Biochemist: The target is a Tesmin/TSO1-like CXC domain-containing protein from Bilateria, with this sequence: MREVDKSGCLALVVCSALPGLHAWSGCDTVSALASQGKIKALKLVQANDLYLQAFTDLGSSWNVPTDVFNSIQAFTCQLYARNTKIVGANSLRYHMFCAKKGQIESGQLPPCEDSLMQHTLRANYQAAIWRRSLENLPDVPAPSAGHGWELDDGGSLKIRWMAGLPAPDVVLNLISCTCRRTCRPSDCSCILNGLKCTVVCKLQGCSNMVQDDAIVAQDANDSDGDSDD

The starting design is an 84-residue minibinder: GFSKEELKEFKKFMKELEKSGFDKKTLEKLSKEILKEFPSETIKQIFKAIKIIFKYSKNYKEFKFLVKGYLVKDGLDELFDVLN

Predicted structure:
Amino acid sequence: MREVDKSGCLALVVCSALPGLHAWSGCDTVSALASQGKIKALKLVQANDLYLQAFTDLGSSWNVPTDVFNSIQAFTCQLYARNTKIVGANSLRYHMFCAKKGQIESGQLPPCEDSLMQHTLRANYQAAIWRRSLENLPDVPAPSAGHGWELDDGGSLKIRWMAGLPAPDVVLNLISCTCRRTCRPSDCSCILNGLKCTVVCKLQGCSNMVQDDAIVAQDANDSDGDSDD
Amino acid sequence: GFSKEELKEFKKFMKELEKSGFDKKTLEKLSKEILKEFPSETIKQIFKAIKIIFKYSKNYKEFKFLVKGYLVKDGLDELFDVLN
């Protein structure tokens, strides 16, 4: 429920998101995020209520709820690929790698989901401290208690970059196909595994290839329905 | 840590990759970065992933592309940069 006119209400809502957004963008352990520009990030937050709410919620508690992280992951994807429909950082990383046919530098890619989660936990911790700046003797948890830092062997605090293990079974989703004339959903190993065809697939230029964002893939070569079983 | 047996299997696998035509200098850099930068459980998962990719690859070009794609997807940027 709004207490002010629309112009005052909008300014108040944006201000409530600024501590979270500042912690996110100013905690620069991920240089790729820093290279995207704070103005671009602010414009995205102002344009989408889900992102605005996510940064408003960042720092509201010492934990990061799943829905807040999912919105921040989607926001990060928009920073790196305008108008993308991909909302997962790892999927976007692979998509961009394939769209450039493997010719991409790691610095051009968004952080992976695990690294992004650790970054978000640190930003949430910092924002939670800032949002409680007027409290007398706030109960601040240890940063190494799941807030994006860990203790080294000597008991010193260090940044936790990733928490999980690589998932080797996911490589089965990178399988190339041997289709000859067309990639059909019933036959193409790439499609059956939920993957786009790549430069290592036999059929180049098929309807399942990764395309640049400016080019819409079309099945212009309607294929000749050969016996590809 | 990484056990003596696991290290032996890792080195054996790297020799198989060299026999398959992979550049020895690149393999030495990759091996050094894997053993240096990661705990043993992470190394085991990377090793398993590379073995799977090797099984399905037809040649070095496909293998290198798929390994780079895996490293990108899982966020293993230090290893990706070695292969880049």
């Amino acid at each position: 429920m709004r207490e002010v006119d629309k112009s005052g209400c909008l300014a108040l809502v944006v201000c409530s998101a600024l501590p979270g957004l500042h912690a996110w963008s100013g905690c620069d352990t991920v240089s790729a995020l820093a290279s995207q520009g704070k103005i671009k990030a602010l414009k995205l937050v102002q344009a989408n209520d889900l992102y605005l709410q996510a940064f408003t919620d960042l720092g509201s508690s010492w934990n990061v709820p799943t829905d807040v992280f999912n919105s921040i992951q989607a926001f990060t994807c928009q920073l790196y690929a305008r108008n993308t429909k991909i909302v997962g950082a790892n999927s976007l990383r692979y998509h961009m790698f394939c769209a450039k046919k493997g010719q991409i530098e790691s610095g051009q890619l968004p952080p992976c989901e695990d690294s992004l989660m650790q970054h978000t936990l640190r930003a949430n911790y910092q924002a939670a401290i800032w949002r409680r700046s007027l409290e007398n003797l706030p109960d601040v948890p240890a940063p190494s208690a799941g807030h994006g830092w860990e203790l080294d062997d000597g008991g010193s605090l260090k940044i936790r970059w990733m928490a999980g293990l690589p998932a080797p079974d996911v490589v089965l989703n990178l399988i190339s196909c041997t289709c000859r004339r067309t990639c059909r959903p019933s036959d193409c190993s790439c499609i059956l595994n939920g993957l786009k065809c790549t430069v290592v697939c036999k059929l180049q230029g098929c309807s399942n290839m990764v395309q640049d964002d400016a080019i819409v893939a079309q099945d212009a070569n309607d294929s000749d329905g050969d016996s590809d079983d | 840590g990484f056990s003596k047996e696991e290290l032996k299997e890792f080195k054996k696998f790297m020799k198989e990759l060299e026999k398959s035509g992979f550049d020895k200098k690149t393999l030495e850099k990759l091996s050094k970065e894997i053993l240096k930068e990661f705990p043993s459980e992470t190394i085991k998962q990377i090793f398993k992933a590379i073995k799977i990719i090797f099984k399905y690859s037809k040649n070095y070009k496909e293998f290198k592309f798929l390994v780079k794609g895996y490293l990108v997807k899982d966020g293993l940027d230090e290893l990706f940069d070695v292969l880049n």

Where do they meet?

Structural biologist: The binder's third helix lies along the target's stretch from Leu165 to Leu172. Its fourth and fifth helices meet the target helix carrying Asn90, Arg93, Tyr94 and Phe97, and the nearby Ser106. Every structure and outcome here reflects what a computer model predicts for the interface, and none comes from a measurement.

Biochemist: What happens with phenylalanine 65 to histidine and lysine 68 to proline, both in the binder's fourth helix?

Structural biologist: A large predicted loss, with no reliable placement of the binder. Phe65 originally rests against the target's Phe97, Lys101 and Val200, while Lys68 also touches Phe97. Histidine is more polar than phenylalanine and proline disrupts helices, so either could be responsible.

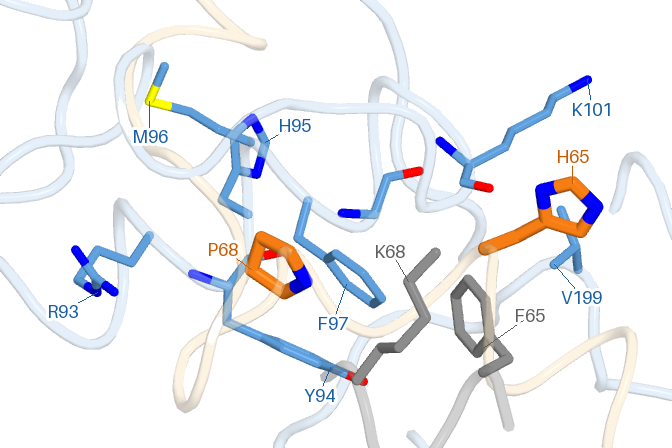
Phenylalanine 65 to histidine and lysine 68 to proline, overlaid on the starting pose near the target's Phe97 and Lys101, with old side chains gray, new ones orange and target residues blue. Each close-up shows one of several predicted models, with close polar atoms joined by dashes; the description keeps to bonds found in a majority of the models.

Biochemist: And phenylalanine 65 to methionine, with glycine 69 to arginine?

Structural biologist: This design falls far behind in the prediction, and its binding geometry is uncertain. Methionine gives up the aromatic ring beside the target's Phe97. Gly69 just grazes the target's Tyr94, Phe97 and Leu174, so a long, charged arginine may not fit there. The two effects can't be separated.

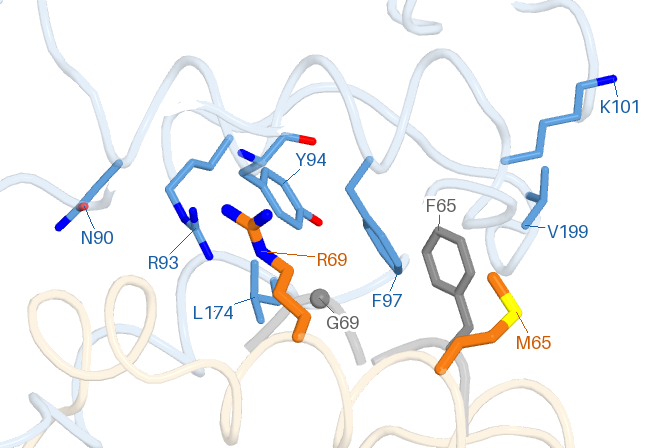
Phenylalanine 65 to methionine and glycine 69 to arginine, overlaid on the starting pose near the target's Tyr94, Phe97 and Leu174.

Biochemist: What about isoleucine 52 to leucine, in the third helix?

Structural biologist: The prediction is essentially unchanged. Isoleucine touches the target's Val171 and Leu172, whereas leucine keeps only Val171. A similarly sized hydrophobic group seems to serve about as well. The starting design remains the current lead.

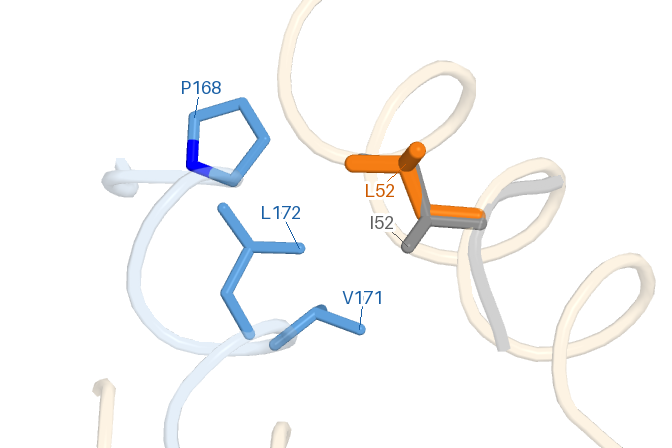
Isoleucine 52 to leucine, beside the target's Val171 and Leu172.

Biochemist: How does lysine 73 to tyrosine fare, in the fourth helix?

Structural biologist: It brings a large predicted gain and becomes the current lead. Lysine lies against the target's Asn90, Tyr94 and Val170. Tyrosine keeps these, reaches Ser91 and Leu174, and forms a backbone hydrogen bond with Asn90. The binder also repositions, bringing its Tyr56 to the target's Ile175 and its Phe65 to Cys98. A broad ring probably fills this partly hydrophobic space better than a flexible, charged chain.

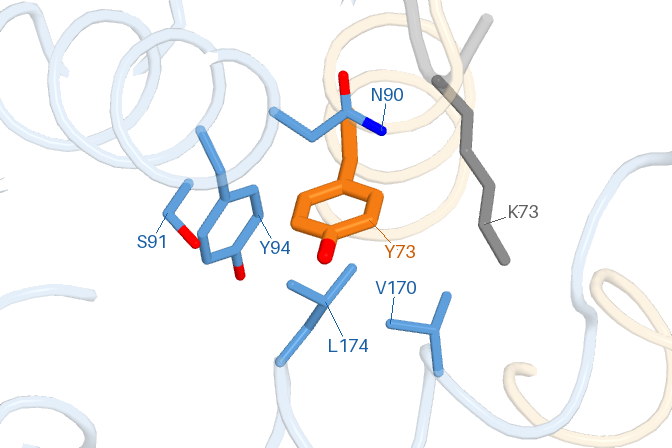
Lysine 73 to tyrosine, among the target's Asn90, Ser91, Tyr94, Val170 and Leu174.

Biochemist: Alanine 49 to phenylalanine, together with isoleucine 52 to alanine?

Structural biologist: The pair comes out behind in the prediction. Phe49 extends from the target's Pro168 to Val171 and Leu172, the surface Ile52 covered, while Ala52 only skims Leu172. The binder moves, losing contacts that include its Lys48 with Pro168 and its Tyr56 with Leu172. Moving bulk a turn along the helix apparently spoils the fit.

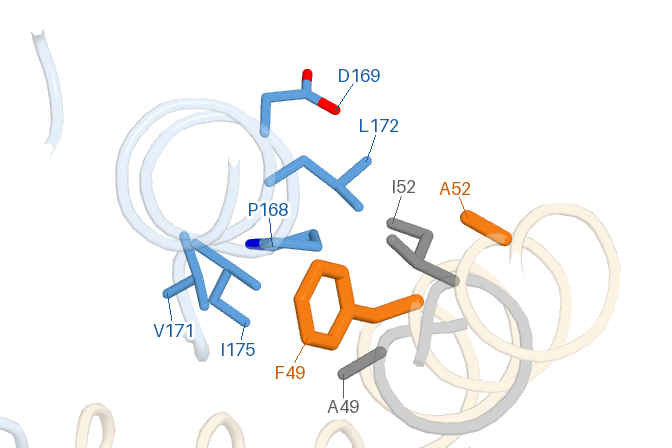
Alanine 49 to phenylalanine and isoleucine 52 to alanine, near the target's Pro168, Val171 and Leu172.

Biochemist: What does valine 72 to glutamate do, in the fourth helix?

Structural biologist: The predicted loss is large, and the model finds no convincing complex. Valine nestles against the target's Arg93, Phe97 and Leu109, with a backbone hydrogen bond to Arg93. Despite that nearby positive charge, burying a carboxylate against phenylalanine and leucine is likely too costly.

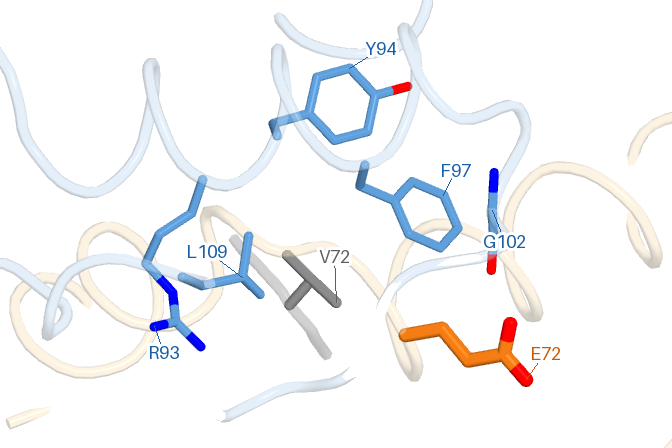
Valine 72 to glutamate, overlaid on the lead's pose near the target's Arg93, Phe97 and Leu109.

Biochemist: And serine 57 to leucine, in the loop after the third helix?

Structural biologist: That gives a predicted loss. Serine has no consistent partner, while leucine reaches the target's Ile175 and Thr198. The binder shifts and picks up other contacts, but its Val72 leaves Leu109, its Tyr56 leaves Ile175 and its Glu41 leaves Leu165. The new packing may come at the expense of the overall fit.

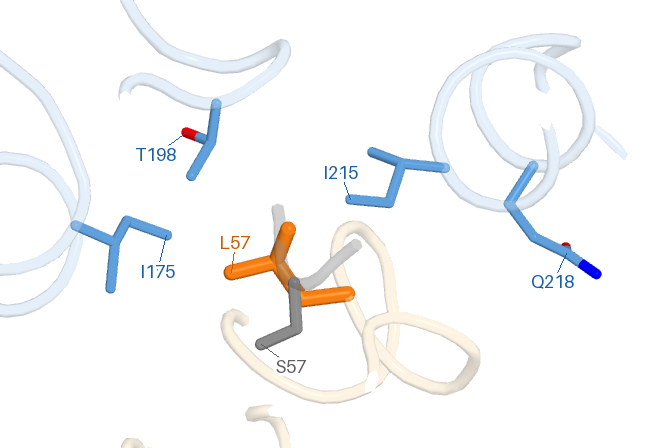
Serine 57 to leucine, beside the target's Ile175 and Thr198.

Biochemist: How about lysine 11 to leucine, in the first helix, with alanine 49 to leucine?

Structural biologist: This design also comes out behind in the prediction. Position 11 stays clear of the target with either residue. Leu49 keeps the target's Pro168 and adds Val171, but the binder's Gln45 loses Pro168. Extra bulk at 49 may crowd this spot, although an effect of Leu11 on the binder itself can't be excluded.

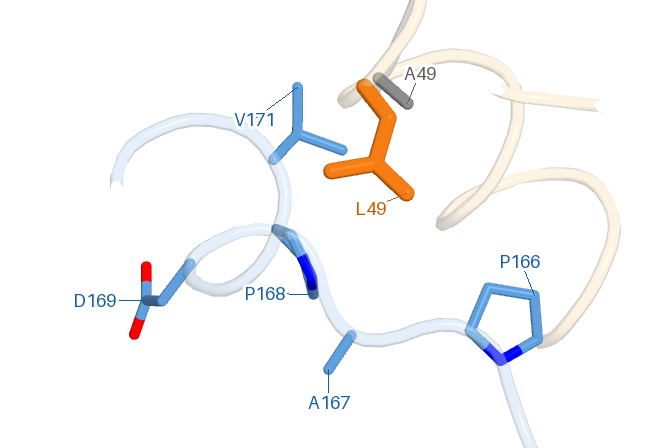
Alanine 49 to leucine, with the old binder overlaid on the new pose near the target's Pro168 and Val171.

Biochemist: Glutamate 41 to tyrosine, in the third helix, plus lysine 68 to valine?

Structural biologist: Together they cause a large predicted loss and leave the binder's position unresolved. In the current lead, Glu41 touches the target's Leu165 and Lys68 lies along Phe97. Valine is shorter than lysine and less suited to a helix, but the bulky tyrosine could equally be at fault.

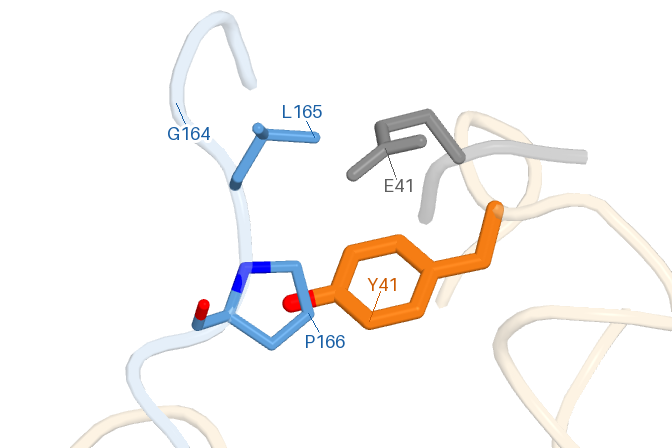
Glutamate 41 to tyrosine, overlaid on the lead's pose near the target's Leu165 and Pro166.

Biochemist: What follows from tyrosine 73 to phenylalanine, with aspartate 81 to glutamine in the fifth helix?

Structural biologist: The design lands far behind in the prediction. Phe73 retains the tyrosine's contacts, including the backbone hydrogen bond with the target's Asn90. Gln81, however, loses the aspartate's hydrogen bond to the target's Ser106 and finds no replacement. That makes position 81 the more visible suspect, though the missing tyrosine hydroxyl could matter too.

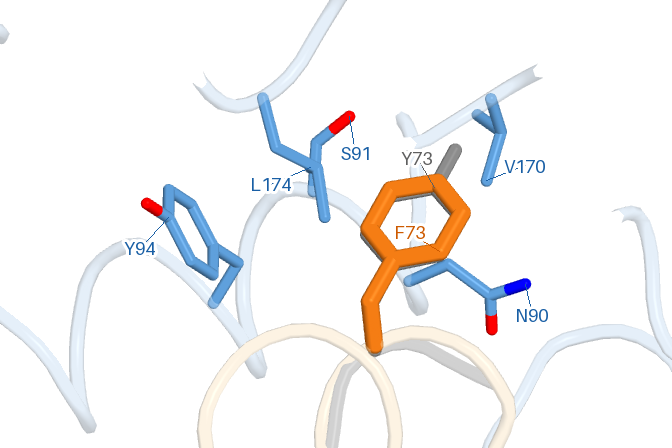
Tyrosine 73 to phenylalanine, among the target's Asn90, Tyr94, Val170 and Leu174.

Biochemist: And isoleucine 53 to leucine with glycine 69 to proline?

Structural biologist: A large predicted loss. Position 53 trades the target's Val171 for Leu172, and Pro69 presses against Phe97 and Ile175 where glycine only brushed Tyr94 and Phe97. The binder slides, separating its Ile52 from Val171, Lys48 from Pro168 and Glu41 from Leu165. Proline may distort the fourth helix, though the leucine could contribute.

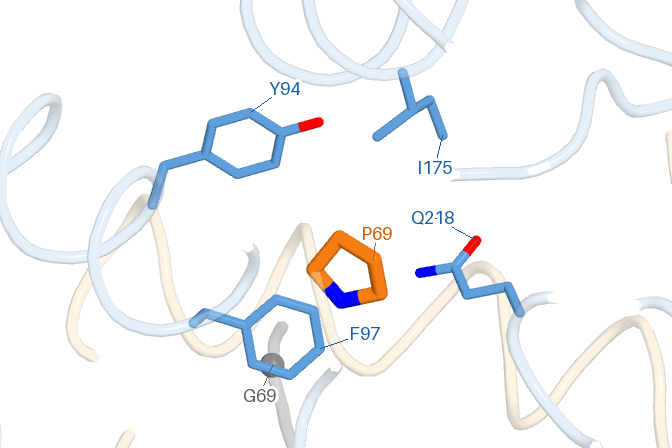
Glycine 69 to proline, near the target's Tyr94, Phe97 and Ile175.

Biochemist: What about phenylalanine 54 to histidine and leucine 66 to histidine, in the third and fourth helices?

Structural biologist: This comes out ahead in the prediction, and both mutations pass into the current lead. His54 lightly touches the target's Ser223, where phenylalanine had no regular contact. His66 keeps the leucine's contact with Ile175 but drops Leu195, and the binder's Tyr56 loses Ile175. These contacts don't explain the gain, and neither histidine can be credited alone.

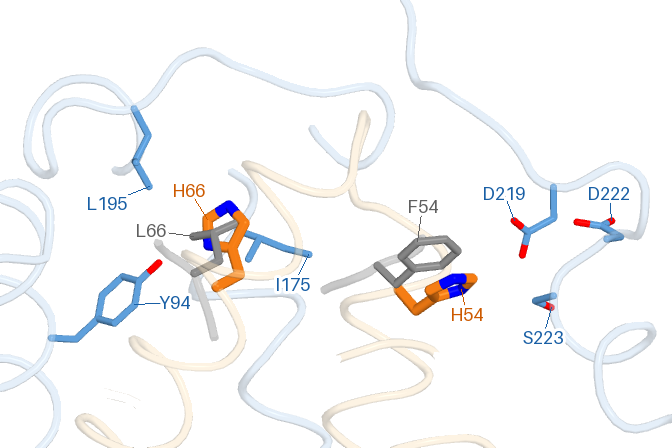
Leucine 66 to histidine and phenylalanine 54 to histidine, near the target's Ile175, Leu195 and Ser223.

Biochemist: How does tyrosine 56 to asparagine compare, in the third helix?

Structural biologist: It produces a predicted loss. Tyrosine spans the target's Leu172 and Val200, while asparagine reaches only Val200. A short, polar side chain probably covers these hydrophobic residues less well.

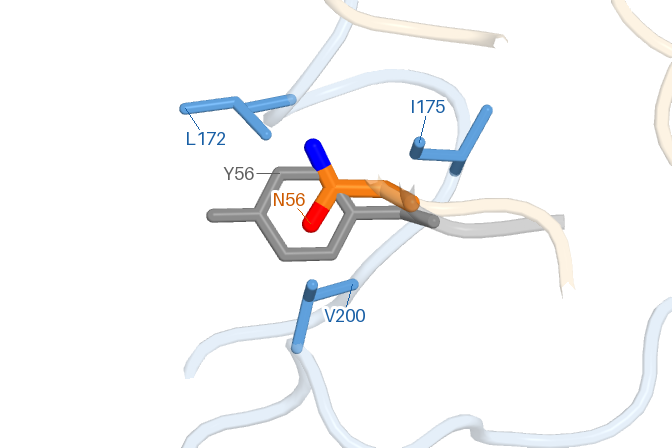
Tyrosine 56 to asparagine, beside the target's Leu172 and Val200.

Biochemist: Aspartate 74 to serine, in the fourth helix?

Structural biologist: The prediction stays about level. Serine still touches the target's Pro166 but lacks the aspartate's hydrogen bond to the Ala167 backbone. As the binder resettles, its Thr42 and Gln45 leave Pro166, Thr42 and Ile46 meet Leu165, and Tyr56 regains Ile175. These exchanges may offset the missing bond. The current lead keeps aspartate.

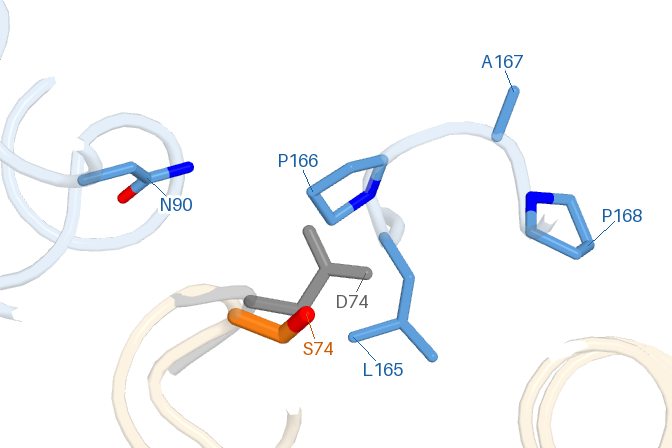
Aspartate 74 to serine, near the target's Leu165, Pro166 and Ala167.

Biochemist: And glutamine 45 to glutamate, with tyrosine 73 to lysine?

Structural biologist: That pair drops far behind in the prediction. Glu45 only grazes the target's Pro166 and Pro168, where glutamine sat snugly. Lys73 keeps Tyr94 and Val170 but loses Asn90, Ser91 and Leu174, and the binder shifts, taking its Tyr56 off Leu172. This agrees with the earlier preference for tyrosine at 73, although glutamate may add to the loss.

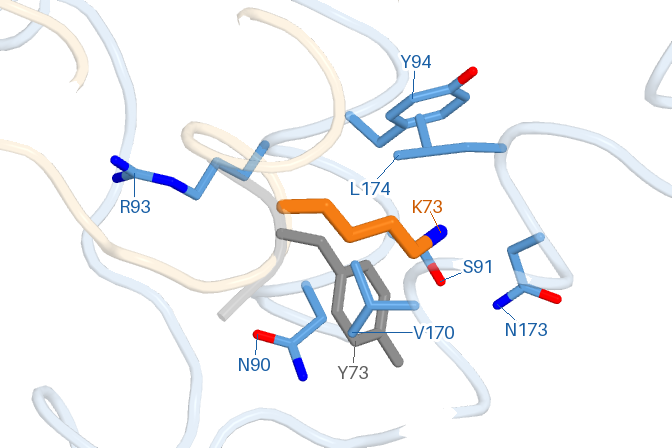
Tyrosine 73 to lysine, among the target's Asn90, Ser91, Tyr94, Val170 and Leu174.

Biochemist: What does lysine 15 to glutamate do, in the first helix?

Structural biologist: It makes no clear difference to the prediction and isn't kept. Lysine has only a glancing contact with the target's terminal Asp229, and glutamate has no lasting one. So marginal a charge pairing seems to contribute little.

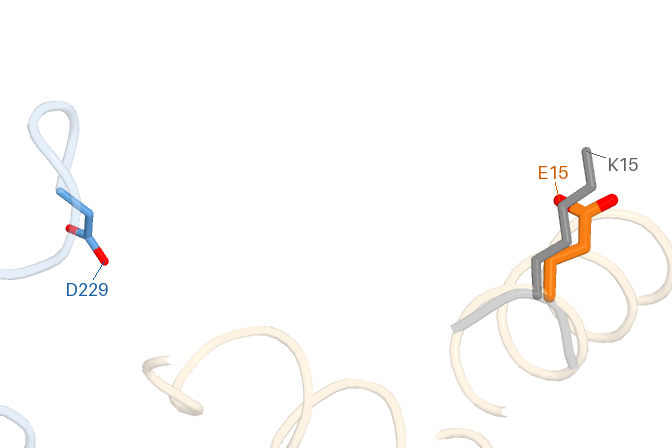
Lysine 15 to glutamate, near the target's Asp229.

Biochemist: Glycine 69 to tyrosine, with phenylalanine 80 to glutamate in the fifth helix?

Structural biologist: The result is a large predicted loss, with no trustworthy arrangement of the two proteins. Tyrosine may crowd the gap between the binder's Gly69 and the target's Tyr94 and Phe97. Glutamate meanwhile puts a charge in place of a ring that rests on the target's Phe97 and Ser106. Either could disrupt the interface.

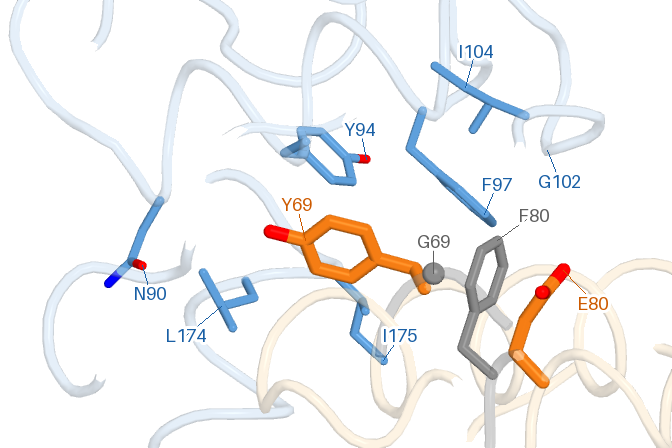
Glycine 69 to tyrosine and phenylalanine 80 to glutamate, overlaid on the lead's pose near the target's Tyr94, Phe97 and Ile104.

Biochemist: And tyrosine 70 to phenylalanine, in the fourth helix?

Structural biologist: The two designs are roughly even in the prediction. Both rings touch the target's Val171, and phenylalanine adds Pro168, so the hydroxyl appears dispensable. The current lead stays as it is.

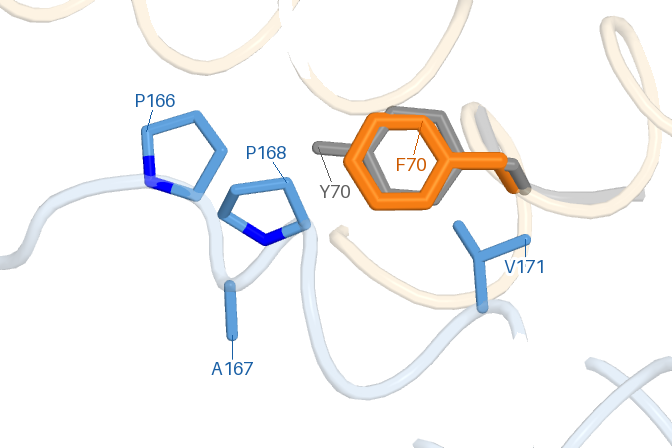
Tyrosine 70 to phenylalanine, beside the target's Pro168 and Val171.

Biochemist: Which design is best overall?

Structural biologist: The one carrying lysine 73 to tyrosine, phenylalanine 54 to histidine and leucine 66 to histidine. It comes out far ahead of the start in the prediction, with a confidently modelled interface. Its sequence is: GFSKEELKEFKKFMKELEKSGFDKKTLEKLSKEILKEFPSETIKQIFKAIKIIHKYSKNYKEFKFHVKGYLVYDGLDELFDVLN

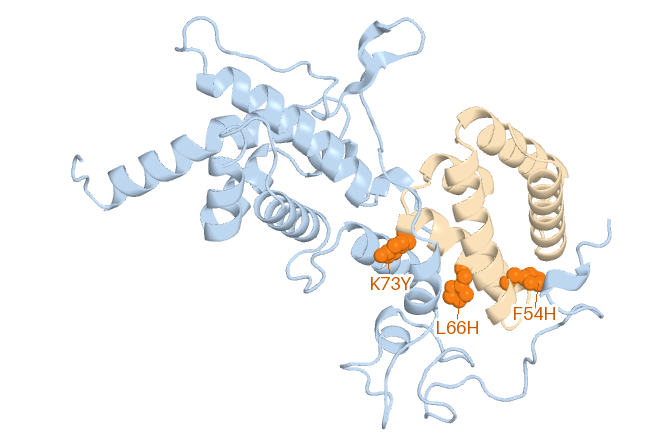
The whole final complex, with the target pale blue, the binder pale orange and side chains that differ from the start as orange spheres.

Biochemist: So what does this target want from a binder?

Structural biologist: The predictions most clearly favor tyrosine at binder position 73, set between the target's Asn90, Tyr94, Val170 and Leu174, and hydrophobic valine at 72, against Arg93, Phe97 and Leu109. They prefer tyrosine to asparagine at 56, across the target's Leu172 and Val200. Beside its Val171, they accept isoleucine or leucine at binder position 52 and either tyrosine or phenylalanine at 70.

Other preferences are less certain because they rest on paired mutations. The predictions favor keeping the binder's Phe65, Lys68 and Phe80 around the target's Phe97, its Asp81 bonded to Ser106, and small residues at 49 and 69. The histidines at 54 and 66 are favored as a pair.

The things to avoid are a negative charge at binder position 72, leucine at 57 and, probably, proline in the fourth helix or extra bulk at 49 and 69. Added contacts are no guarantee of a predicted gain, especially when they displace the packing already there.